Editing a minibinder against a CHAP domain protein

The target, a CHAP domain-containing protein from the pseudomallei group: MPYVSTHYSNNASAPVGRWTCAPTSKLAPFDKAPTGSVTSGVDLCGQCVSYVKRVCPTLPLTGQWRKGAPVKGNATIVAGTVIATFNAAGKYDGHAAIYVSQTKDGGILVYDQFVTPPTPQPVRQRRLRWGAHGRSNNGDNFYVVE

The starting minibinder, 88 residues long: QTMKEKLFKEILKVVKKVEGVDDLDSAQVLYQQFEKIAKNKKFKKLALKNRKGYVKFLKKKYGVSKKLTESFIDFLKKNFKKYKKIFQ

Modelled complex:
Amino acid sequence: MPYVSTHYSNNASAPVGRWTCAPTSKLAPFDKAPTGSVTSGVDLCGQCVSYVKRVCPTLPLTGQWRKGAPVKGNATIVAGTVIATFNAAGKYDGHAAIYVSQTKDGGILVYDQFVTPPTPQPVRQRRLRWGAHGRSNNGDNFYVVE
Amino acid sequence: QTMKEKLFKEILKVVKKVEGVDDLDSAQVLYQQFEKIAKNKKFKKLALKNRKGYVKFLKKKYGVSKKLTESFIDFLKKNFKKYKKIFQ
């Protein structure tokens, strides 16, 4: 069964344009890119999984995620569905995001957050282009999380 | 780099060795378990003296595998003195 968020773009605990932390954190969303200890431990601020778990609280631990259907060309995926990259062993590895839509030539429209250099991003809508450089940026590598 | 950061990174290394990936969720669960063990004698006794019981507990409550739990117990036995003061 896919995991679907109903409040991914209007969630007060993970507001668009700000940084959010894992559900286990006591830190409220904030405006400056997280650094140091707040990107680890119980806070995991700015991590992609922290955002998707905030907006999809039924989501289990990443170790329990199963690789579902590929996203590219799949018209049955509803907006709010959690999607992610997986390694050859079928285990979550790389990036996770909230699916909004896709276009044939443009890639996947998502909401996500990440702390990875060179350009960390707060909770924001962006497009994962087909064929983009890097496993976590390439829409071709995304699957529905089950 | 604080001792809390160092502890988390060490736990993440244990997780990566067992699972082959940087599973931050499992590392976070185990980090919280380290804190609970440092703060609670009964919980410490469960983790260190009742391996089968602790494996069952983490599997049921968090879905943590037997292999990962056992590796965490080994980590805990080796590193408890070094890191327990963070939480005490």

The site on the target includes a stretch with S37, S40, G41, V42 and L44, with T24 and Q47 nearby, and a patch around V49, K53, L61 and T62. The binder meets it mainly with its first two helices and the loop between them. Every structure here is a prediction, and every binding outcome is inferred from those structures, never measured. Each variant is made from the baseline, the best design so far, and compared with it.

1. Q: Would D25N change how the binder is predicted to hold the target? A: Yes, it is predicted to bind more weakly. D25, in the binder's second helix, forms a salt bridge with target K53, hydrogen-bonds to the backbone of T62 and lies against L61. Asparagine has nearly the same shape but no charge, and the variant finds no reliable placement on the target. This suggests that the charge matters. The baseline stays.

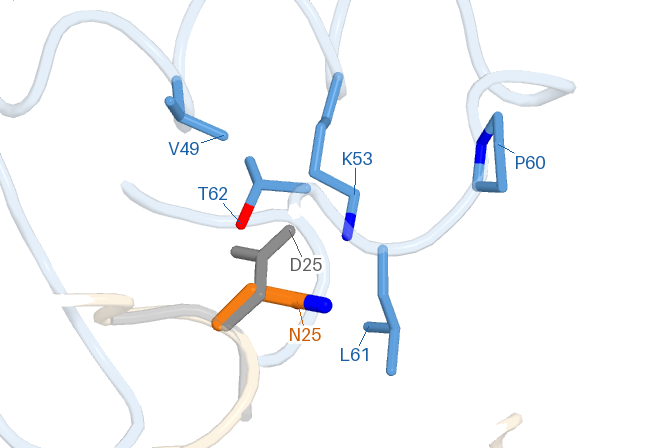
D25N laid onto the baseline's pose near target K53, L61 and T62, with the old side chain in gray, the new one in orange and target residues in blue. The close-ups each come from a single predicted structure, whose polar contacts are dashed; the text goes by what most predictions agree on, which may be fewer bonds.

2. Q: Is D25H likely to harm binding? A: Yes, it is likely harmful. Histidine puts a bulkier, mostly uncharged ring where the binder's carboxylate meets target K53 and the T62 backbone. Again no dependable complex emerges, as would be expected if this spot needs an acid. D25 is kept.

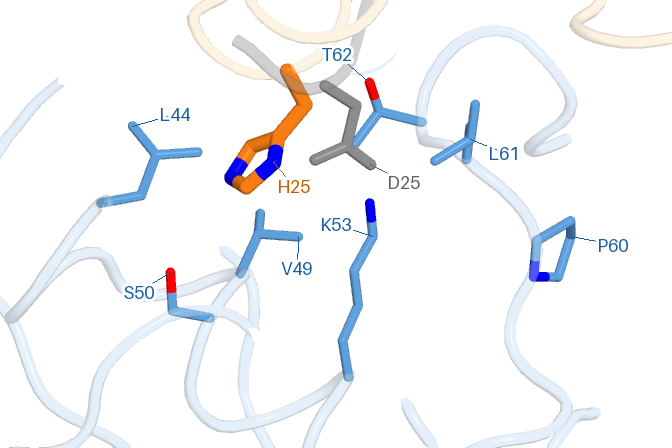
D25H near target V49, K53, L61 and T62.

3. Q: Does F8Y improve predicted binding, or is it a liability? A: It is a predicted liability. F8, in the binder's first helix, rests on target S40, G41 and L44. Tyrosine adds only a hydroxyl, yet the binder's position becomes uncertain. There may be no room or hydrogen-bond partner for a polar tip on that rigid ring. F8 stays.

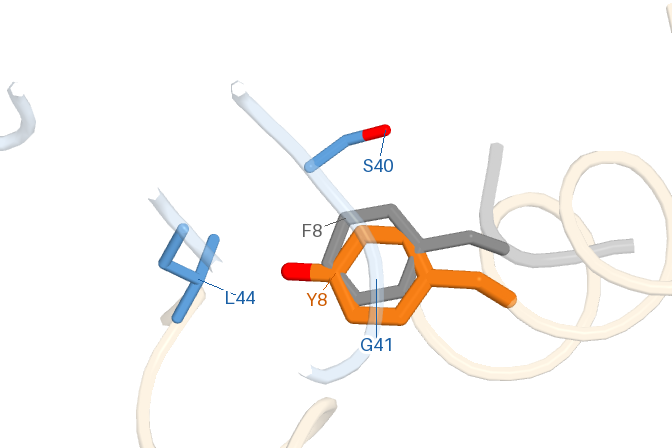
F8Y beside target S40, G41 and L44.

4. Q: Is Y31V bad news for binding? A: Yes, predicted binding suffers. Y31, in the binder's second helix, covers target V42, and with valine there is no convincing docked structure. A short, branched side chain probably cannot reach across that nonpolar surface, and it also suits a helix less well. The edit is dropped.

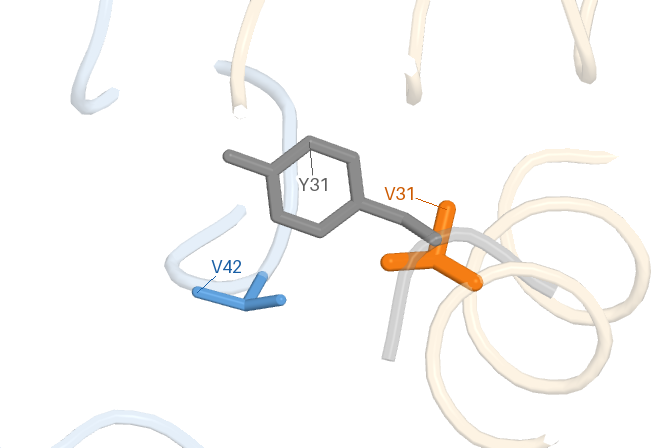
Y31V next to target V42.

5. Q: Would E19D together with Y31M make any difference to predicted binding? A: Yes, it is predicted to be weaker. E19, in the binder's first helix, only grazes target K91, and aspartate shortens its reach. Methionine replaces the ring over target V42 with a flexible chain. The variant has no trustworthy pose. Loss of the ring would fit the Y31V result, but the two edits cannot be separated, and neither is kept.

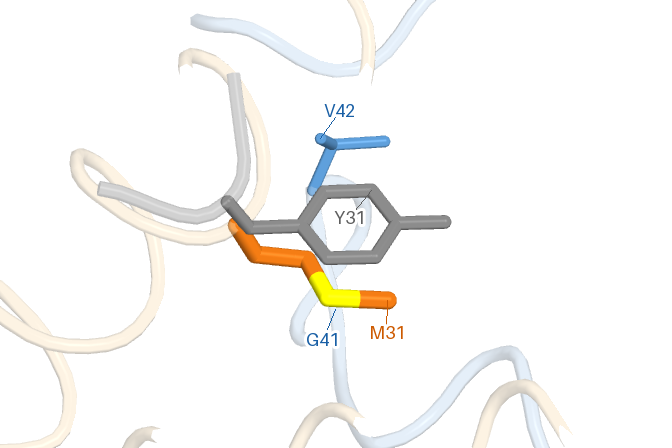
Y31M near target G41 and V42.

6. Q: Is V29F likely to be harmful to binding? A: No, it is likely beneficial. Position 29, in the binder's second helix, leans on target L61 with either side chain, and phenylalanine plausibly covers more of that leucine. The gain comes even though binder E5 and Q28 lose hydrogen bonds to the backbone of target S37 and G41 respectively, and binder F8 slips off target L44. V29F enters the baseline.

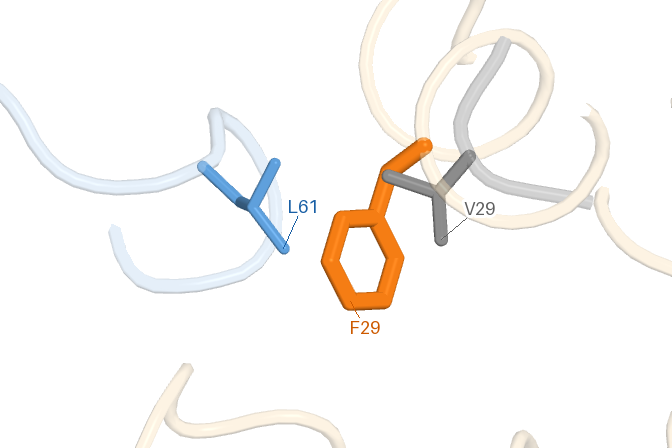
V29F against target L61.

7. Q: Does F29L help binding, or is it a liability? A: It is predicted to be a liability. Leucine still touches target L61, and the backbone hydrogen bonds from binder E5 and Q28 return, but they do not make up the difference. With both valine and leucine behind phenylalanine, a broad, flat ring seems to suit L61 better than a smaller aliphatic group. F29 stays.

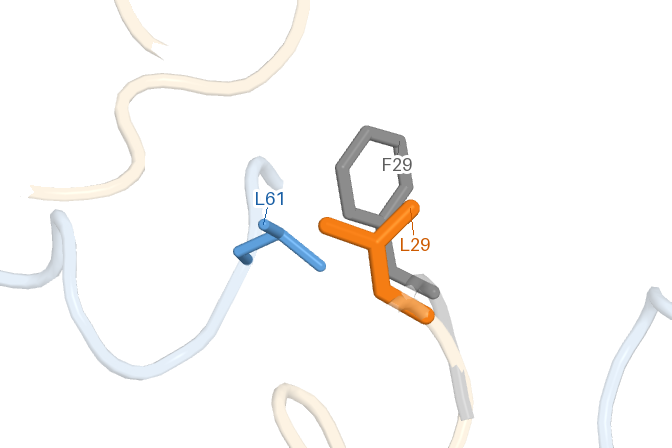
F29L against target L61.

8. Q: Is the pair E5D and F8Q bad news for binding? A: No, the prediction is about neutral. In the binder's first helix, D5 keeps a hydrogen bond to target S37 but loses the snug contact that E5 has there. Q8 lies on target G41 and V42, where F8 lies on S40 and G41. Position 8 can therefore be polar, at least alongside D5, perhaps because glutamine can bend in a way tyrosine cannot. The baseline is unchanged.

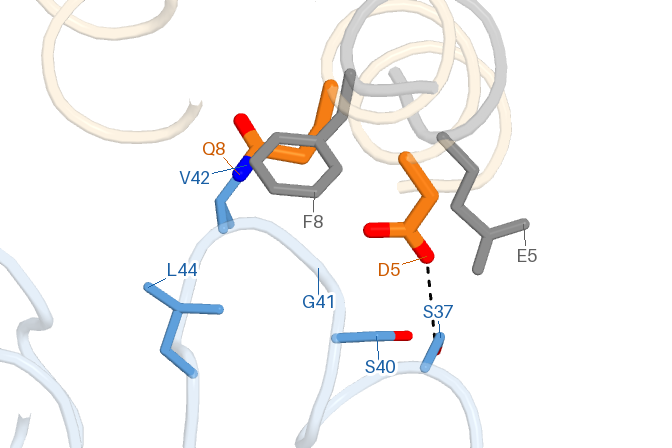
E5D and F8Q along target S37, S40, G41 and V42.

9. Q: Would S26I leave the binder holding the target any differently? A: Yes, it is predicted to bind far more strongly. Position 26, in the binder's second helix, only brushes target T62 and G63 before and after, so its own contacts do not explain the gain. Elsewhere, binder E19 forms a salt bridge with target K91, and binder Q28 settles against target T24 and regains its bond to the G41 backbone, while binder D25 leaves target L61. Isoleucine may steady the helix or adjust how it sits. S26I is carried forward.

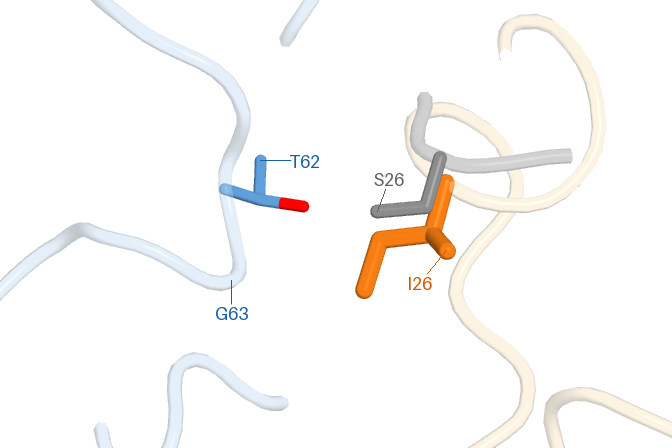
S26I near target T62 and G63.

10. Q: Is G63Q in the binder likely to harm binding? A: Yes, it is likely harmful. This loop glycine sits at the fringe of target Q64. Glutamine makes fuller contact with Q64, but binder Q28 loses its close fit against target T24. Glycine allows backbone angles that other residues resist, so the loop may depend on that freedom. The glycine stays.

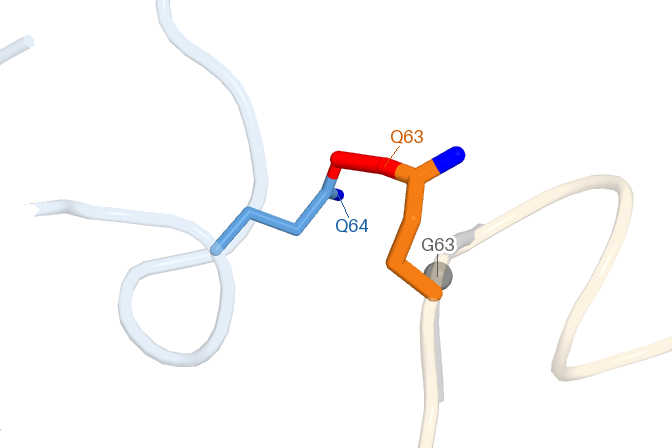
Binder edit G63Q beside target Q64.

11. Q: Do D25E and F29W together improve binding, or are they a liability? A: They are a large predicted liability. Binder E25 keeps the salt bridge to target K53 and the bond to the T62 backbone, and it adds another hydrogen bond to T62 and contact with L61. Binder W29 still rests on L61. Binder Q32 gains a hydrogen bond to target T24, while binder Q28 loses its fit against T24 and its bond to the G41 backbone. Two enlarged side chains a helical turn apart may push the helix out of position, though neither can be blamed alone. Both are dropped.

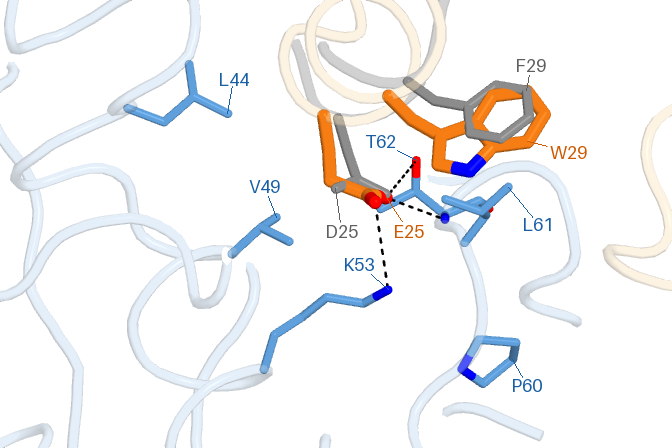
D25E and F29W near target V49, K53, L61 and T62.

12. Q: Is Y62F in the binder bad news for binding? A: No, it is predicted to be neutral. This residue, in the binder's fourth helix, only skims target L61 and Q64 with or without its hydroxyl, which appears to contribute little. The baseline keeps Y62.

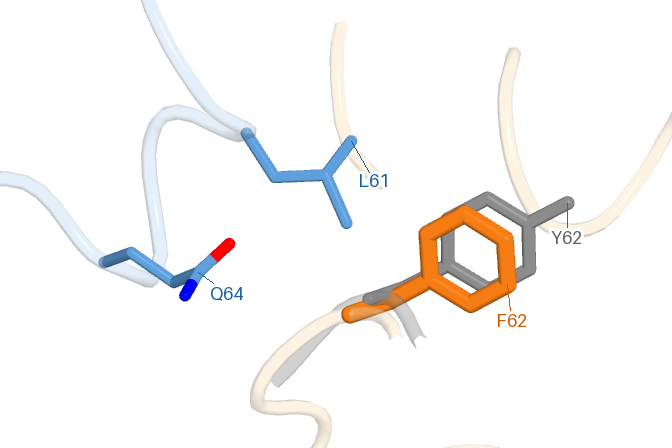
Binder edit Y62F near target L61 and Q64.

13. Q: Would Q28L change the predicted binding? A: Yes, it is predicted to be stronger. Q28, in the binder's second helix, hydrogen-bonds to target T24 and the backbone of G41 and V42, while lying against T24, V42 and L44. Leucine gives up those bonds and keeps the contact with V42 and L44. Binder F8 now also reaches target V42, and binder Q32 trades close packing on target T24 for a hydrogen bond to it. A nonpolar side chain probably suits this greasy pair better, since a buried amide must shed water to make its bonds. Q28L joins the baseline.

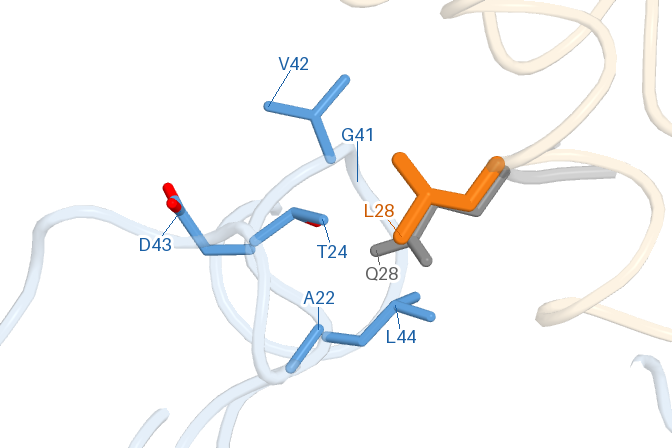
Q28L among target T24, G41, V42 and L44.

14. Q: Is V14I likely to be harmful to binding? A: No, it is likely neutral. Position 14, in the binder's first helix, has no lasting contact with the target as either residue, and the extra carbon seems easily accommodated. V14 stays.

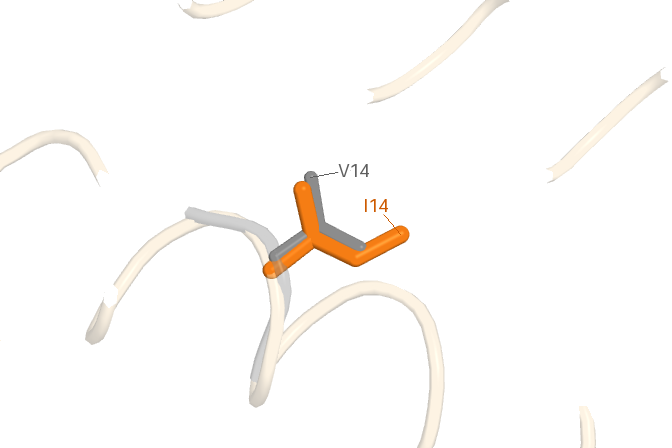
V14I, with no target residue close enough to be drawn.

15. Q: Does Q32N improve binding, or is it a liability? A: Neither; the prediction is about the same. Q32, in the binder's second helix, hydrogen-bonds to target T24, which the shorter asparagine hardly reaches. That bond appears to be worth little, perhaps because water can replace it. The baseline keeps Q32.

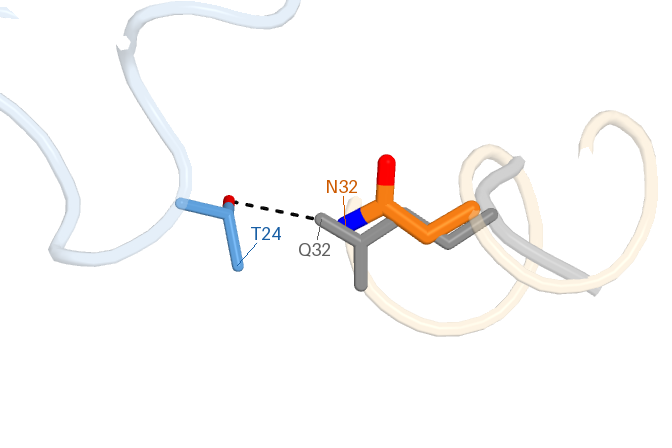
Q32N near target T24.

16. Q: Are D23G and L24F together bad news for binding? A: No, good news: predicted binding rises. D23, in the binder's loop before the second helix, hydrogen-bonds to target T62, and glycine gives up that contact. At the start of that helix, F24 keeps leucine's contacts with target L44 and Q47 and extends to S40. Binder F8 regains target L44, and binder D25 adds a hydrogen bond to target T62. The ring may fill the space better, and glycine may relax the turn, but the credit cannot be divided. Both edits are kept.

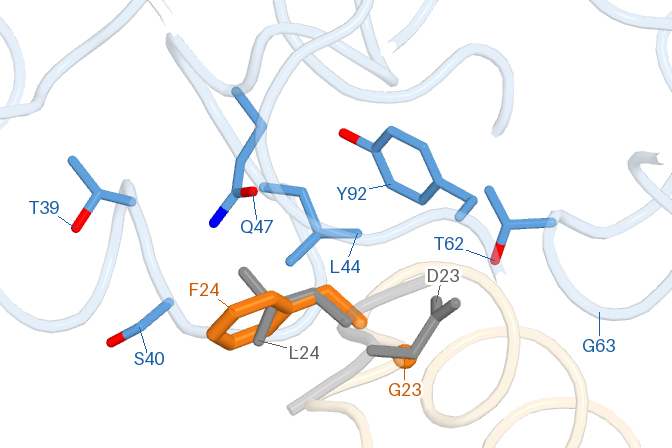
D23G and L24F near target S40, L44, Q47 and T62.

The best design overall carries D23G, L24F, S26I, Q28L and V29F. It has a confidently modelled interface and is predicted to bind far better than the start.

Its sequence: QTMKEKLFKEILKVVKKVEGVDGFDIALFLYQQFEKIAKNKKFKKLALKNRKGYVKFLKKKYGVSKKLTESFIDFLKKNFKKYKKIFQ

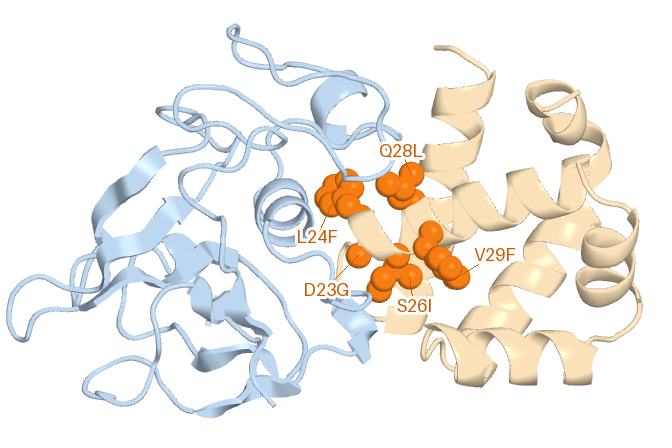
The final complex, with the target in pale blue, the binder in pale orange and the side chains that differ from the start as orange spheres.

What does this target want from a binder? The predictions favor a second helix that presents one short acid among nonpolar side chains. Aspartate at binder position 25 pairs with target K53 and bonds to the T62 backbone. Around it, they favor phenylalanine at 29 on target L61, leucine at 28 on target V42 and L44, and tyrosine at 31 over V42. Phenylalanine at 24, on target S40, L44 and Q47, is favored in combination with glycine at 23. Isoleucine at 26 brings a large predicted gain despite little direct contact.

From the binder's first helix, F8 covers target S40, G41, V42 and L44, with E5 bonding to target S37 and E19 pairing with target K91, while V21 in the next loop rests on target D93. The pair D5 and Q8 is tolerated, as are conservative edits at binder positions 14, 32 and 62.

The predictions argue against removing the charge at binder position 25, trading the rings at 29 or 31 for smaller aliphatic groups, enlarging 25 and 29 together, and placing tyrosine at 8 or glutamine at 63. Extra hydrogen bonds alone are a poor guide here, while nonpolar cover of target V42, L44 and L61 generally goes with better predicted binding.